Biochemist: What is the target, and where does the nanobody sit?

Structural biologist: It is a bacterial thiol peroxidase, an enzyme that reduces peroxides. The site is mostly loops, with some strand and a little helix. All structures and binding effects here are computed rather than measured, and may be mistaken.

Biochemist: Here are the sequences, numbered sequentially rather than by an antibody scheme.

Target: MSERTVAFRDTQLRVLGDALQPGDKAPEVELATGFLTKSKLLADTAGKIRLVSVVPSIDTSVCDAQTRRMNQEAANLGERVVVVTVSVDLPMAQKRWCGAAGVEHVLMLSDYLNLDFGKAYGTAVPDLGAEQRSIFVIDADDVIRYVEYVPGIGQHPNYDAALAAVRALL

Starting nanobody: QVQLVESGGGLVQAGGSLRLSCVVSGSVSNVRALGWYRQAPGKQRELVAAIHINGRLYYVDSVKGRFTISKDNAKKTVYLQMNSLKPEDTADYFCNLIRWDDDGGFVWGQGTQVTVSS

Co-folded model of the target and the binder:
Amino acid sequence: MSERTVAFRDTQLRVLGDALQPGDKAPEVELATGFLTKSKLLADTAGKIRLVSVVPSIDTSVCDAQTRRMNQEAANLGERVVVVTVSVDLPMAQKRWCGAAGVEHVLMLSDYLNLDFGKAYGTAVPDLGAEQRSIFVIDADDVIRYVEYVPGIGQHPNYDAALAAVRALL
Amino acid sequence: QVQLVESGGGLVQAGGSLRLSCVVSGSVSNVRALGWYRQAPGKQRELVAAIHINGRLYYVDSVKGRFTISKDNAKKTVYLQMNSLKPEDTADYFCNLIRWDDDGGFVWGQGTQVTVSS
Repeated sequence: MSERTVAFRDTQLRVLGDALQPGDKAPEVELATGFLTKSKLLADTAGKIRLVSVVPSIDTSVCDAQTRRMNQEAANLGERVVVVTVSVDLPMAQKRWCGAAGVEHVLMLSDYLNLDFGKAYGTAVPDLGAEQRSIFVIDADDVIRYVEYVPGIGQHPNYDAALAAVRALL
Repeated sequence: QVQLVESGGGLVQAGGSLRLSCVVSGSVSNVRALGWYRQAPGKQRELVAAIHINGRLYYVDSVKGRFTISKDNAKKTVYLQMNSLKPEDTADYFCNLIRWDDDGGFVWGQGTQVTVSS
């Protein structure tokens, strides 16, 4: 079985879990929305197309740009789509970032407790305690329709391909 | 500018204990993780234990319940307490620090050898 990795600088880091593929049933996970509050990724977005943007940490420049791009796109995708950002940042750090950045159209979910999203979606990078940059499009029937595992932590995802996948479902 | 110096390795009989120390010197910023890695002869270097920026601890399955990572910020030291040692734990052990920004990436120590005899 080949080992999954992601590039960080000039080093390849192990990524835990199996890669998901289009056609797979999306795993249900519970993520933090606040200090004592949680949300189920699928059940609490039932009936929606989910554009799930996964970033290693909201505080880095590429993660900042990715989230701002997704926020901009969310304003234009309509009510059938929910745009979600997942990171391992504490929910209060995510909230502070959103306030400072003026981000209003993205649902911020935190995987800080146990990396449950990272384990289920195959994005966990134990060296960093963070997620591999990735994008998932999950249709209203909880089926994965698009997935990208970005091969380098510092690389941008293919935004156009992800958005095309969302629009194909509208 | 950041240096990591490990100590505490040596020869120990199976079932024994060792405590590894890693002293961090220099100016340290934007630390993502502090960790211990090991490399046995002919094998790839593997992450053994880590302390992440949010305080979460990670242990590879083979050491869970036997090894404990900790740090002392006043002494700028990272520890790996290794109990119930097995011959399979024989390896060079490396302290590691990961940074996000600037000249980011990995900072490695020179390593300390742990040999567990049966």

What holds them together?

Structural biologist: The binder's Arg32, Tyr37, Leu47, His52 and Tyr58 gather around the target's loop from Pro126 to Gly129. Binder Arg56 reaches target Tyr112 and Leu115, while Ile98, Trp100 and Phe106 in CDR3 pack against target Phe8.

Biochemist: With that as the baseline, what does R32S+Y58R+G104V do?

Structural biologist: It is predicted to impair binding severely, leaving no reliable pose. Serine is probably too short for Arg32's hydrogen bonds to the backbone of target Leu128 and Gly129, and Tyr58's ring leaves target Pro126. Gly104 only grazed target Arg9.

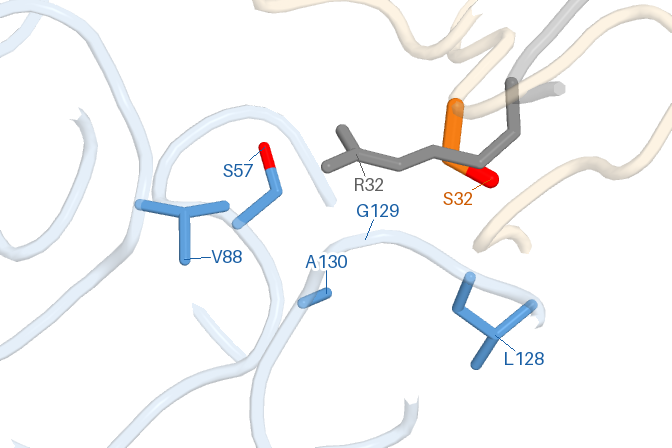
R32S near target Leu128 and Gly129, with the old side chain gray, the new one orange and target residues blue. These views use one predicted model apiece and draw its polar contacts as dashes; the text goes by what most predictions agree on, which may be fewer bonds.

Biochemist: And H52W+D101W?

Structural biologist: Predicted binding is greatly reduced, with no dependable placement. His52 in CDR2 hydrogen-bonds to the backbone of target Pro126 and Gly129, where tryptophan may fit poorly. Asp101 hardly met the target, but its replacement could also matter.

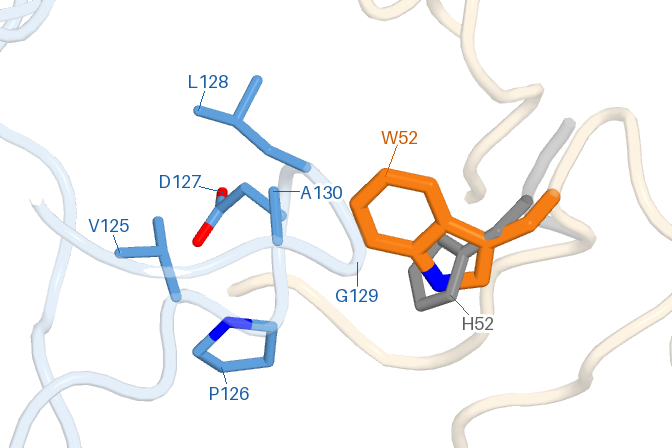
H52W, overlaid on the earlier pose, beside target Pro126 to Gly129.

Biochemist: What about R32Q+F106I?

Structural biologist: This is computed to be favorable and becomes the baseline. Gln32 in CDR1 keeps the packing and backbone hydrogen bond at target Leu128, without arginine's charge. Ile106 still covers target Phe8 and Thr11 but releases Leu13. The contacts alone don't explain the gain.

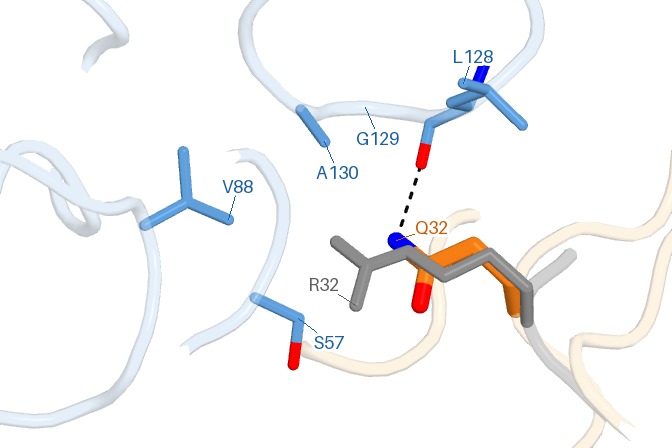
R32Q beside target Leu128 and Gly129.

Biochemist: How does Y58T+I98M fare?

Structural biologist: It is predicted to be very harmful, and the pose becomes uncertain. Branched Ile98 packs against target Phe8, Asp127 and Leu128, which flexible methionine may do less well. Threonine also removes the ring beside target Pro126.

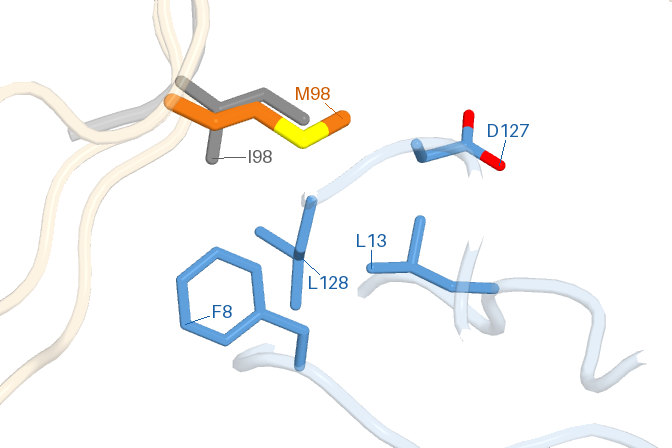
I98M among target Phe8, Asp127 and Leu128.

Biochemist: And A50V+R56W+I106V?

Structural biologist: Predicted binding falls sharply, without a credible pose. Tryptophan may not reproduce Arg56's hydrogen bond to the backbone of target Tyr112. Valine also adds bulk near target Pro126 and trims the side chain against target Phe8.

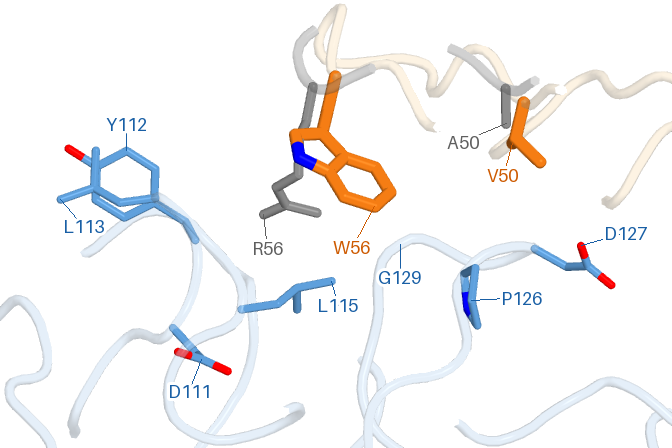
R56W+A50V near target Tyr112, Leu115 and Pro126.

Biochemist: What happens with A50M+R56F?

Structural biologist: That is computed to be strongly unfavorable, again with no settled pose. Phenylalanine's ring cannot donate Arg56's hydrogen bond, and methionine may crowd target Pro126, which Ala50 just brushes.

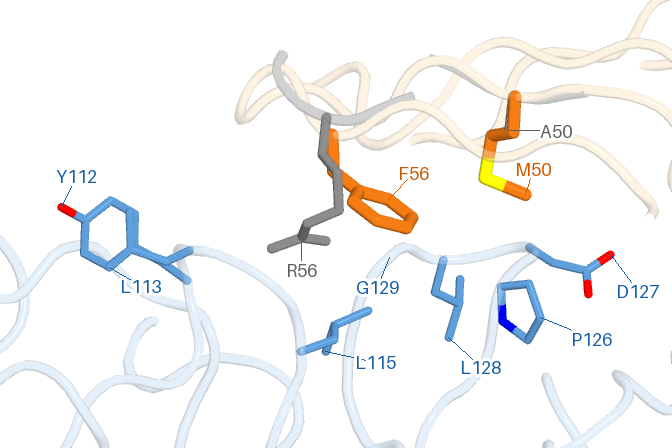
R56F+A50M, overlaid on the earlier pose, near target Tyr112, Leu115 and Pro126.

Biochemist: And Q32E+Y58Q?

Structural biologist: The pair is predicted to diminish binding greatly, and no clear pose emerges. Glutamate lacks the amide donor that Gln32 probably offers the backbone of target Leu128. Tyr58's ring is lost too, so blame is unresolved.

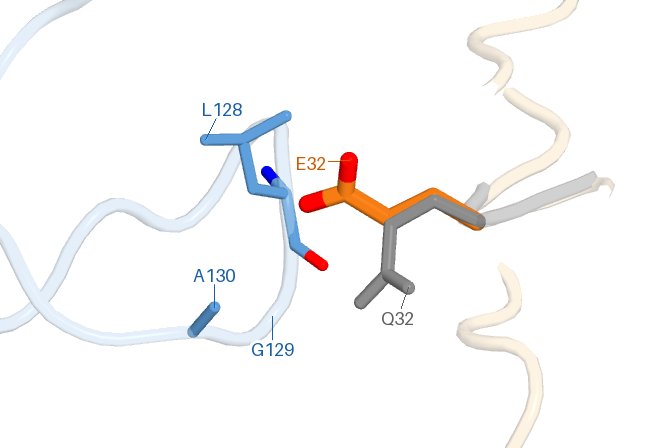
Q32E, overlaid on the earlier pose, beside target Leu128 and Gly129.

Biochemist: What does H52N+D103Q do?

Structural biologist: Predicted binding is much reduced, with the placement in doubt. Asparagine can hydrogen-bond but has no ring to lay on target Leu128 and Gly129. Asp103 met target Arg9 through its backbone, so its role is less clear.

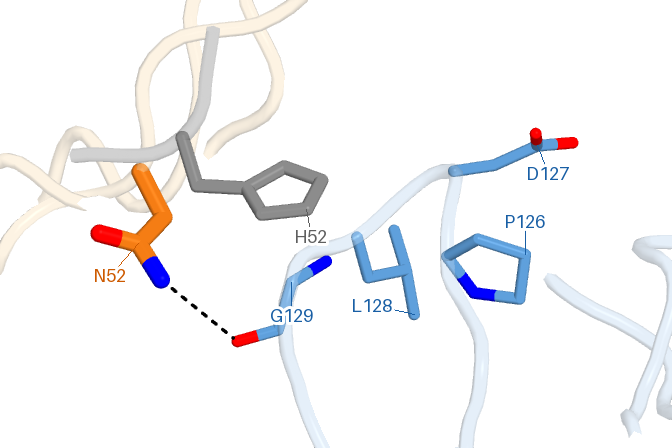
H52N beside target Pro126 to Gly129.

Biochemist: How about H52Y+N54Q+G104E?

Structural biologist: This mutant is predicted to improve binding and is carried forward. Tyr52 keeps a ring on target Leu128 and Gly129 and the hydrogen bond to Pro126. Gln54 trades a backbone hydrogen bond to target Tyr112 for packing on Val88 and Tyr112. Glu104 makes no lasting contact, so the CDR2 changes seem the likelier contributors.

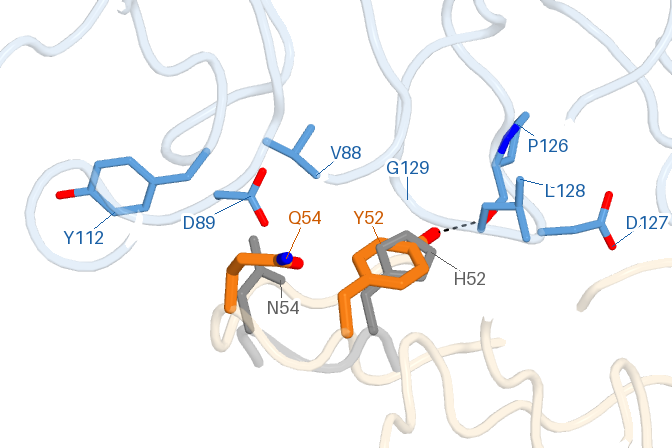
H52Y+N54Q near target Val88, Tyr112 and Pro126 to Gly129.

Biochemist: And E104L+G105L?

Structural biologist: It is predicted to be harmful. Leu104 gains packing on target Phe8 and Arg9, but Leu105 finds no stable partner. Binder Arg56 and Ile106 lose target Leu115 and Thr11 respectively, perhaps because bulk at 105 shifts the fit.

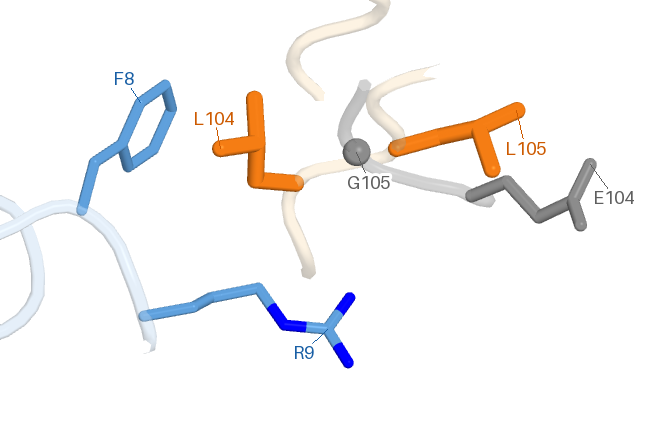
E104L+G105L near target Phe8 and Arg9, with the old binder overlaid on the new pose.

Biochemist: What about Q54N+G105Y?

Structural biologist: Predicted binding drops steeply, and no trustworthy pose remains. Asparagine shortens the side chain lying on target Val88 and Tyr112, but the starting design accommodated it. That casts suspicion on the large ring replacing Gly105 near target Phe8.

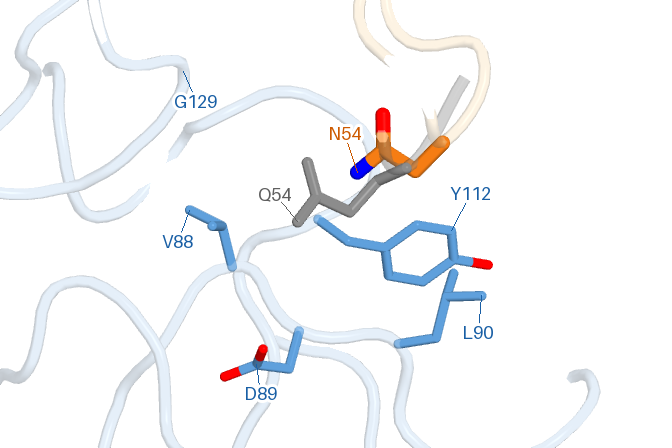
Q54N near target Val88 and Tyr112.

Biochemist: And I53K+E104L?

Structural biologist: It is predicted to boost binding, giving a new baseline. Ile53 had no consistent contact, whereas positively charged Lys53 forms a salt bridge with target Asp59. Leu104 only skims target Arg9, so the charge pair is the plausible reason.

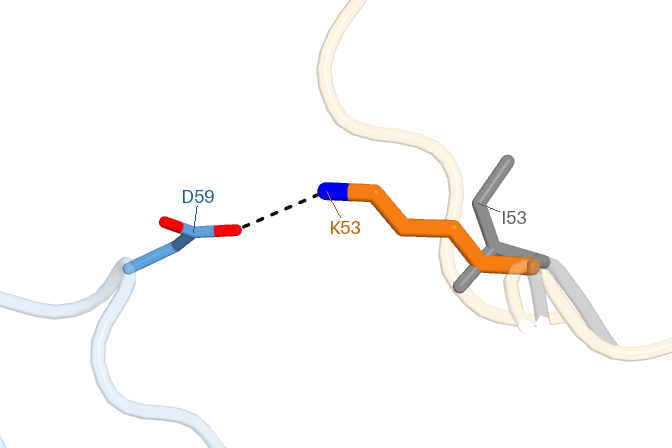
I53K beside target Asp59.

Biochemist: How does Y52W+R56M+Y58W fare?

Structural biologist: It is computed to be highly unfavorable. Both tryptophans reach target Pro126, but Met56 merely rests on target Leu113. Arg56 had hydrogen-bonded to the backbone of target Tyr112 and Gly129 and packed on Asn114 and Leu115, and losing that may be costly.

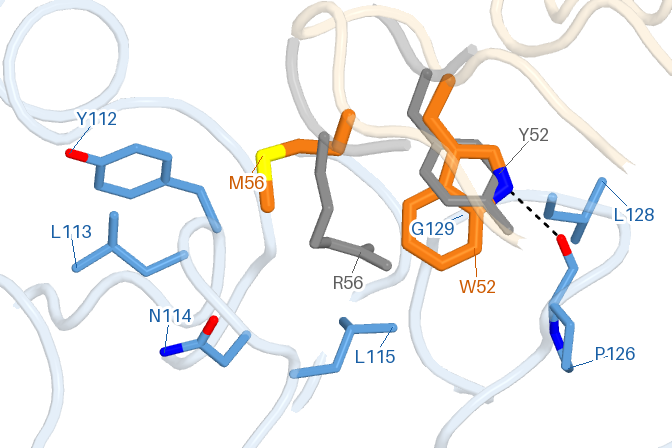
Y52W+R56M near target Tyr112 to Leu115, Pro126 and Gly129.

Biochemist: And W100L+D102S?

Structural biologist: Predicted binding is essentially unchanged, so the baseline stays. Leu100 keeps target Phe8, Pro56 and Leu128 but gives up Ser57, Thr60 and Ala130, suggesting the big ring is dispensable. Ser102 preserves the hydrogen bond from its own backbone to target Arg9.

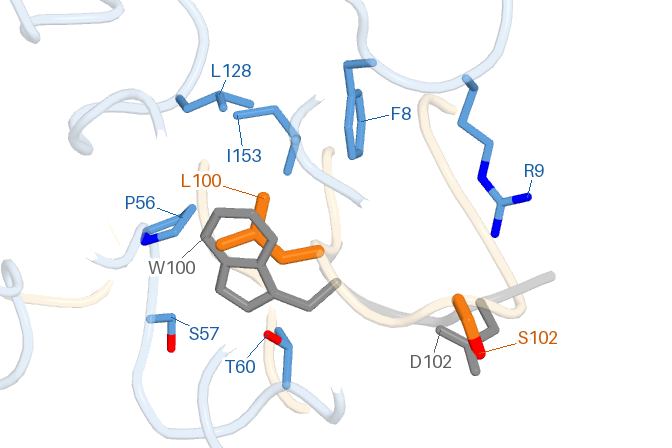
W100L+D102S near target Phe8, Arg9, Pro56 and Leu128.

Biochemist: What about W100L+G105A?

Structural biologist: This is predicted to be helpful and becomes the baseline. Leu100 settles on target Pro56 and Ser57, while Ala105 brushes target Phe8. Binder Asp102 leaves target Arg9 to hydrogen-bond with the side chain and backbone of target Ser61. Since W100L also appears in the neutral mutant, Ala105 or keeping Asp102 may make the difference.

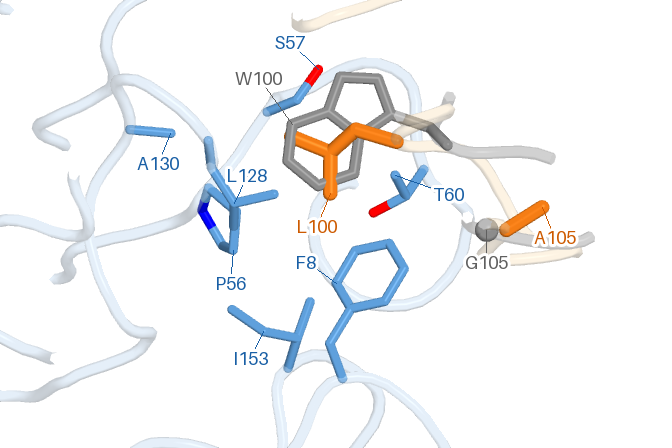
W100L+G105A near target Phe8, Pro56 and Ser57.

Biochemist: And L100M+D103L+A105P?

Structural biologist: Predicted binding is heavily reduced. Met100 moves from target Pro56 and Ser57 to Thr60, Leu103 adds no real contact, and binder Asp102 loses its bond to the backbone of target Ser61. Proline's rigid backbone may reshape CDR3.

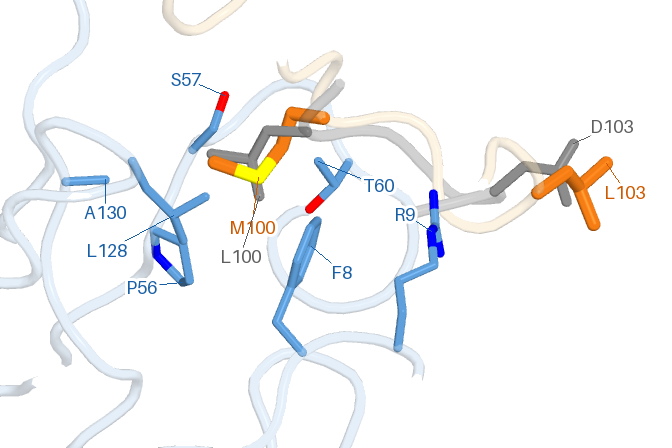
L100M+D103L near target Arg9, Pro56, Ser57 and Thr60.

Biochemist: What does R56L+L100Q do?

Structural biologist: It is predicted to impair binding badly. Leu56 keeps target Leu115 but loses both backbone hydrogen bonds, and polar Gln100 scarcely reaches the target. Binder Asp102 also loosens from target Ser61. A new salt bridge from binder Lys53 to target Asp89 apparently cannot compensate.

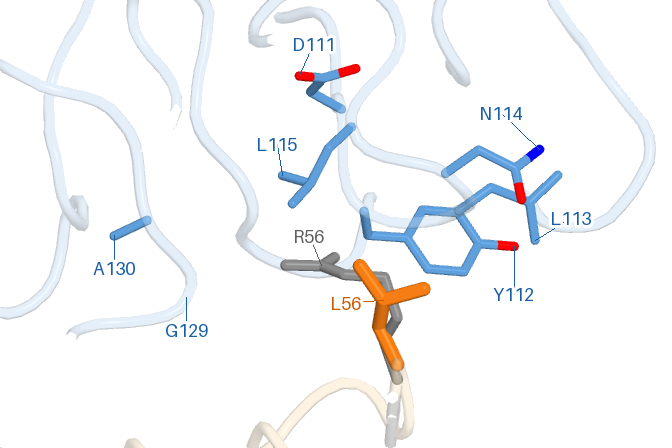
R56L near target Tyr112, Leu115 and Gly129.

Biochemist: And L100T+L104A?

Structural biologist: The pair is computed to be very unfavorable. Thr100 loses target Pro56 and Ser57. In the baseline, Leu104 packs on target Phe8, Arg9 and Ile153, and alanine misses Ile153. CDR2 loses packing too, so shortening these side chains may unsettle the whole interface.

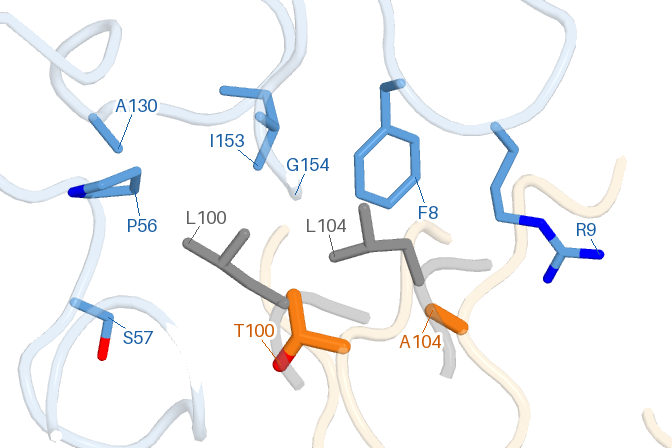
L100T+L104A near target Phe8, Pro56, Ser57 and Ile153.

Biochemist: Which design comes out best?

Structural biologist: The one carrying R32Q+H52Y+I53K+N54Q+W100L+G104L+G105A+F106I. Its predicted binding is far better than the starting design's, with a confidently modelled interface.

Final nanobody: QVQLVESGGGLVQAGGSLRLSCVVSGSVSNVQALGWYRQAPGKQRELVAAIYKQGRLYYVDSVKGRFTISKDNAKKTVYLQMNSLKPEDTADYFCNLIRLDDDLAIVWGQGTQVTVSS

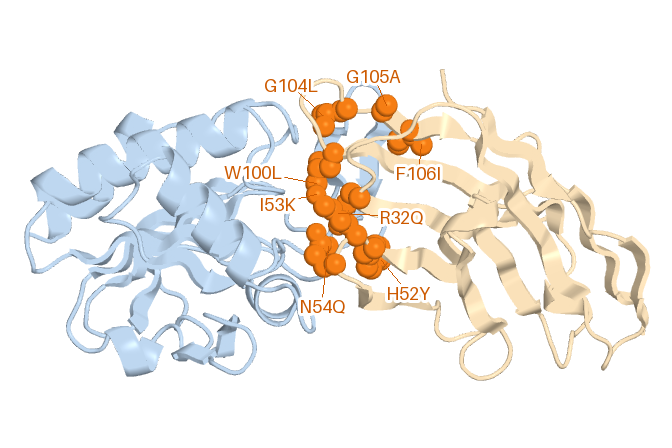
The final complex, with the target pale blue, the binder pale orange and side chains that differ from the start as orange spheres.

Biochemist: So what does this target want from a binder?

Structural biologist: The predictions favor hydrogen-bonding side chains around the target's Pro126 to Gly129 loop, here the binder's Gln32, Tyr37, Tyr52 and Arg56, with Arg56 also reaching target Tyr112. They favor a positive Lys53 by target Asp59, Gln54 against target Val88 and Tyr112, and Asp102 at target Ser61. In CDR3 they favor branched hydrophobic side chains: Ile98, Leu104 and Ile106 around target Phe8, and Leu100 on target Pro56.

They argue against hydrophobic replacements for binder Arg56, tryptophan or asparagine at 52, replacing Tyr58, enlarging Ala50, polar residues at 100, and anything bigger than alanine at 105. Every mutant combines mutations, so these single-position preferences remain inferences.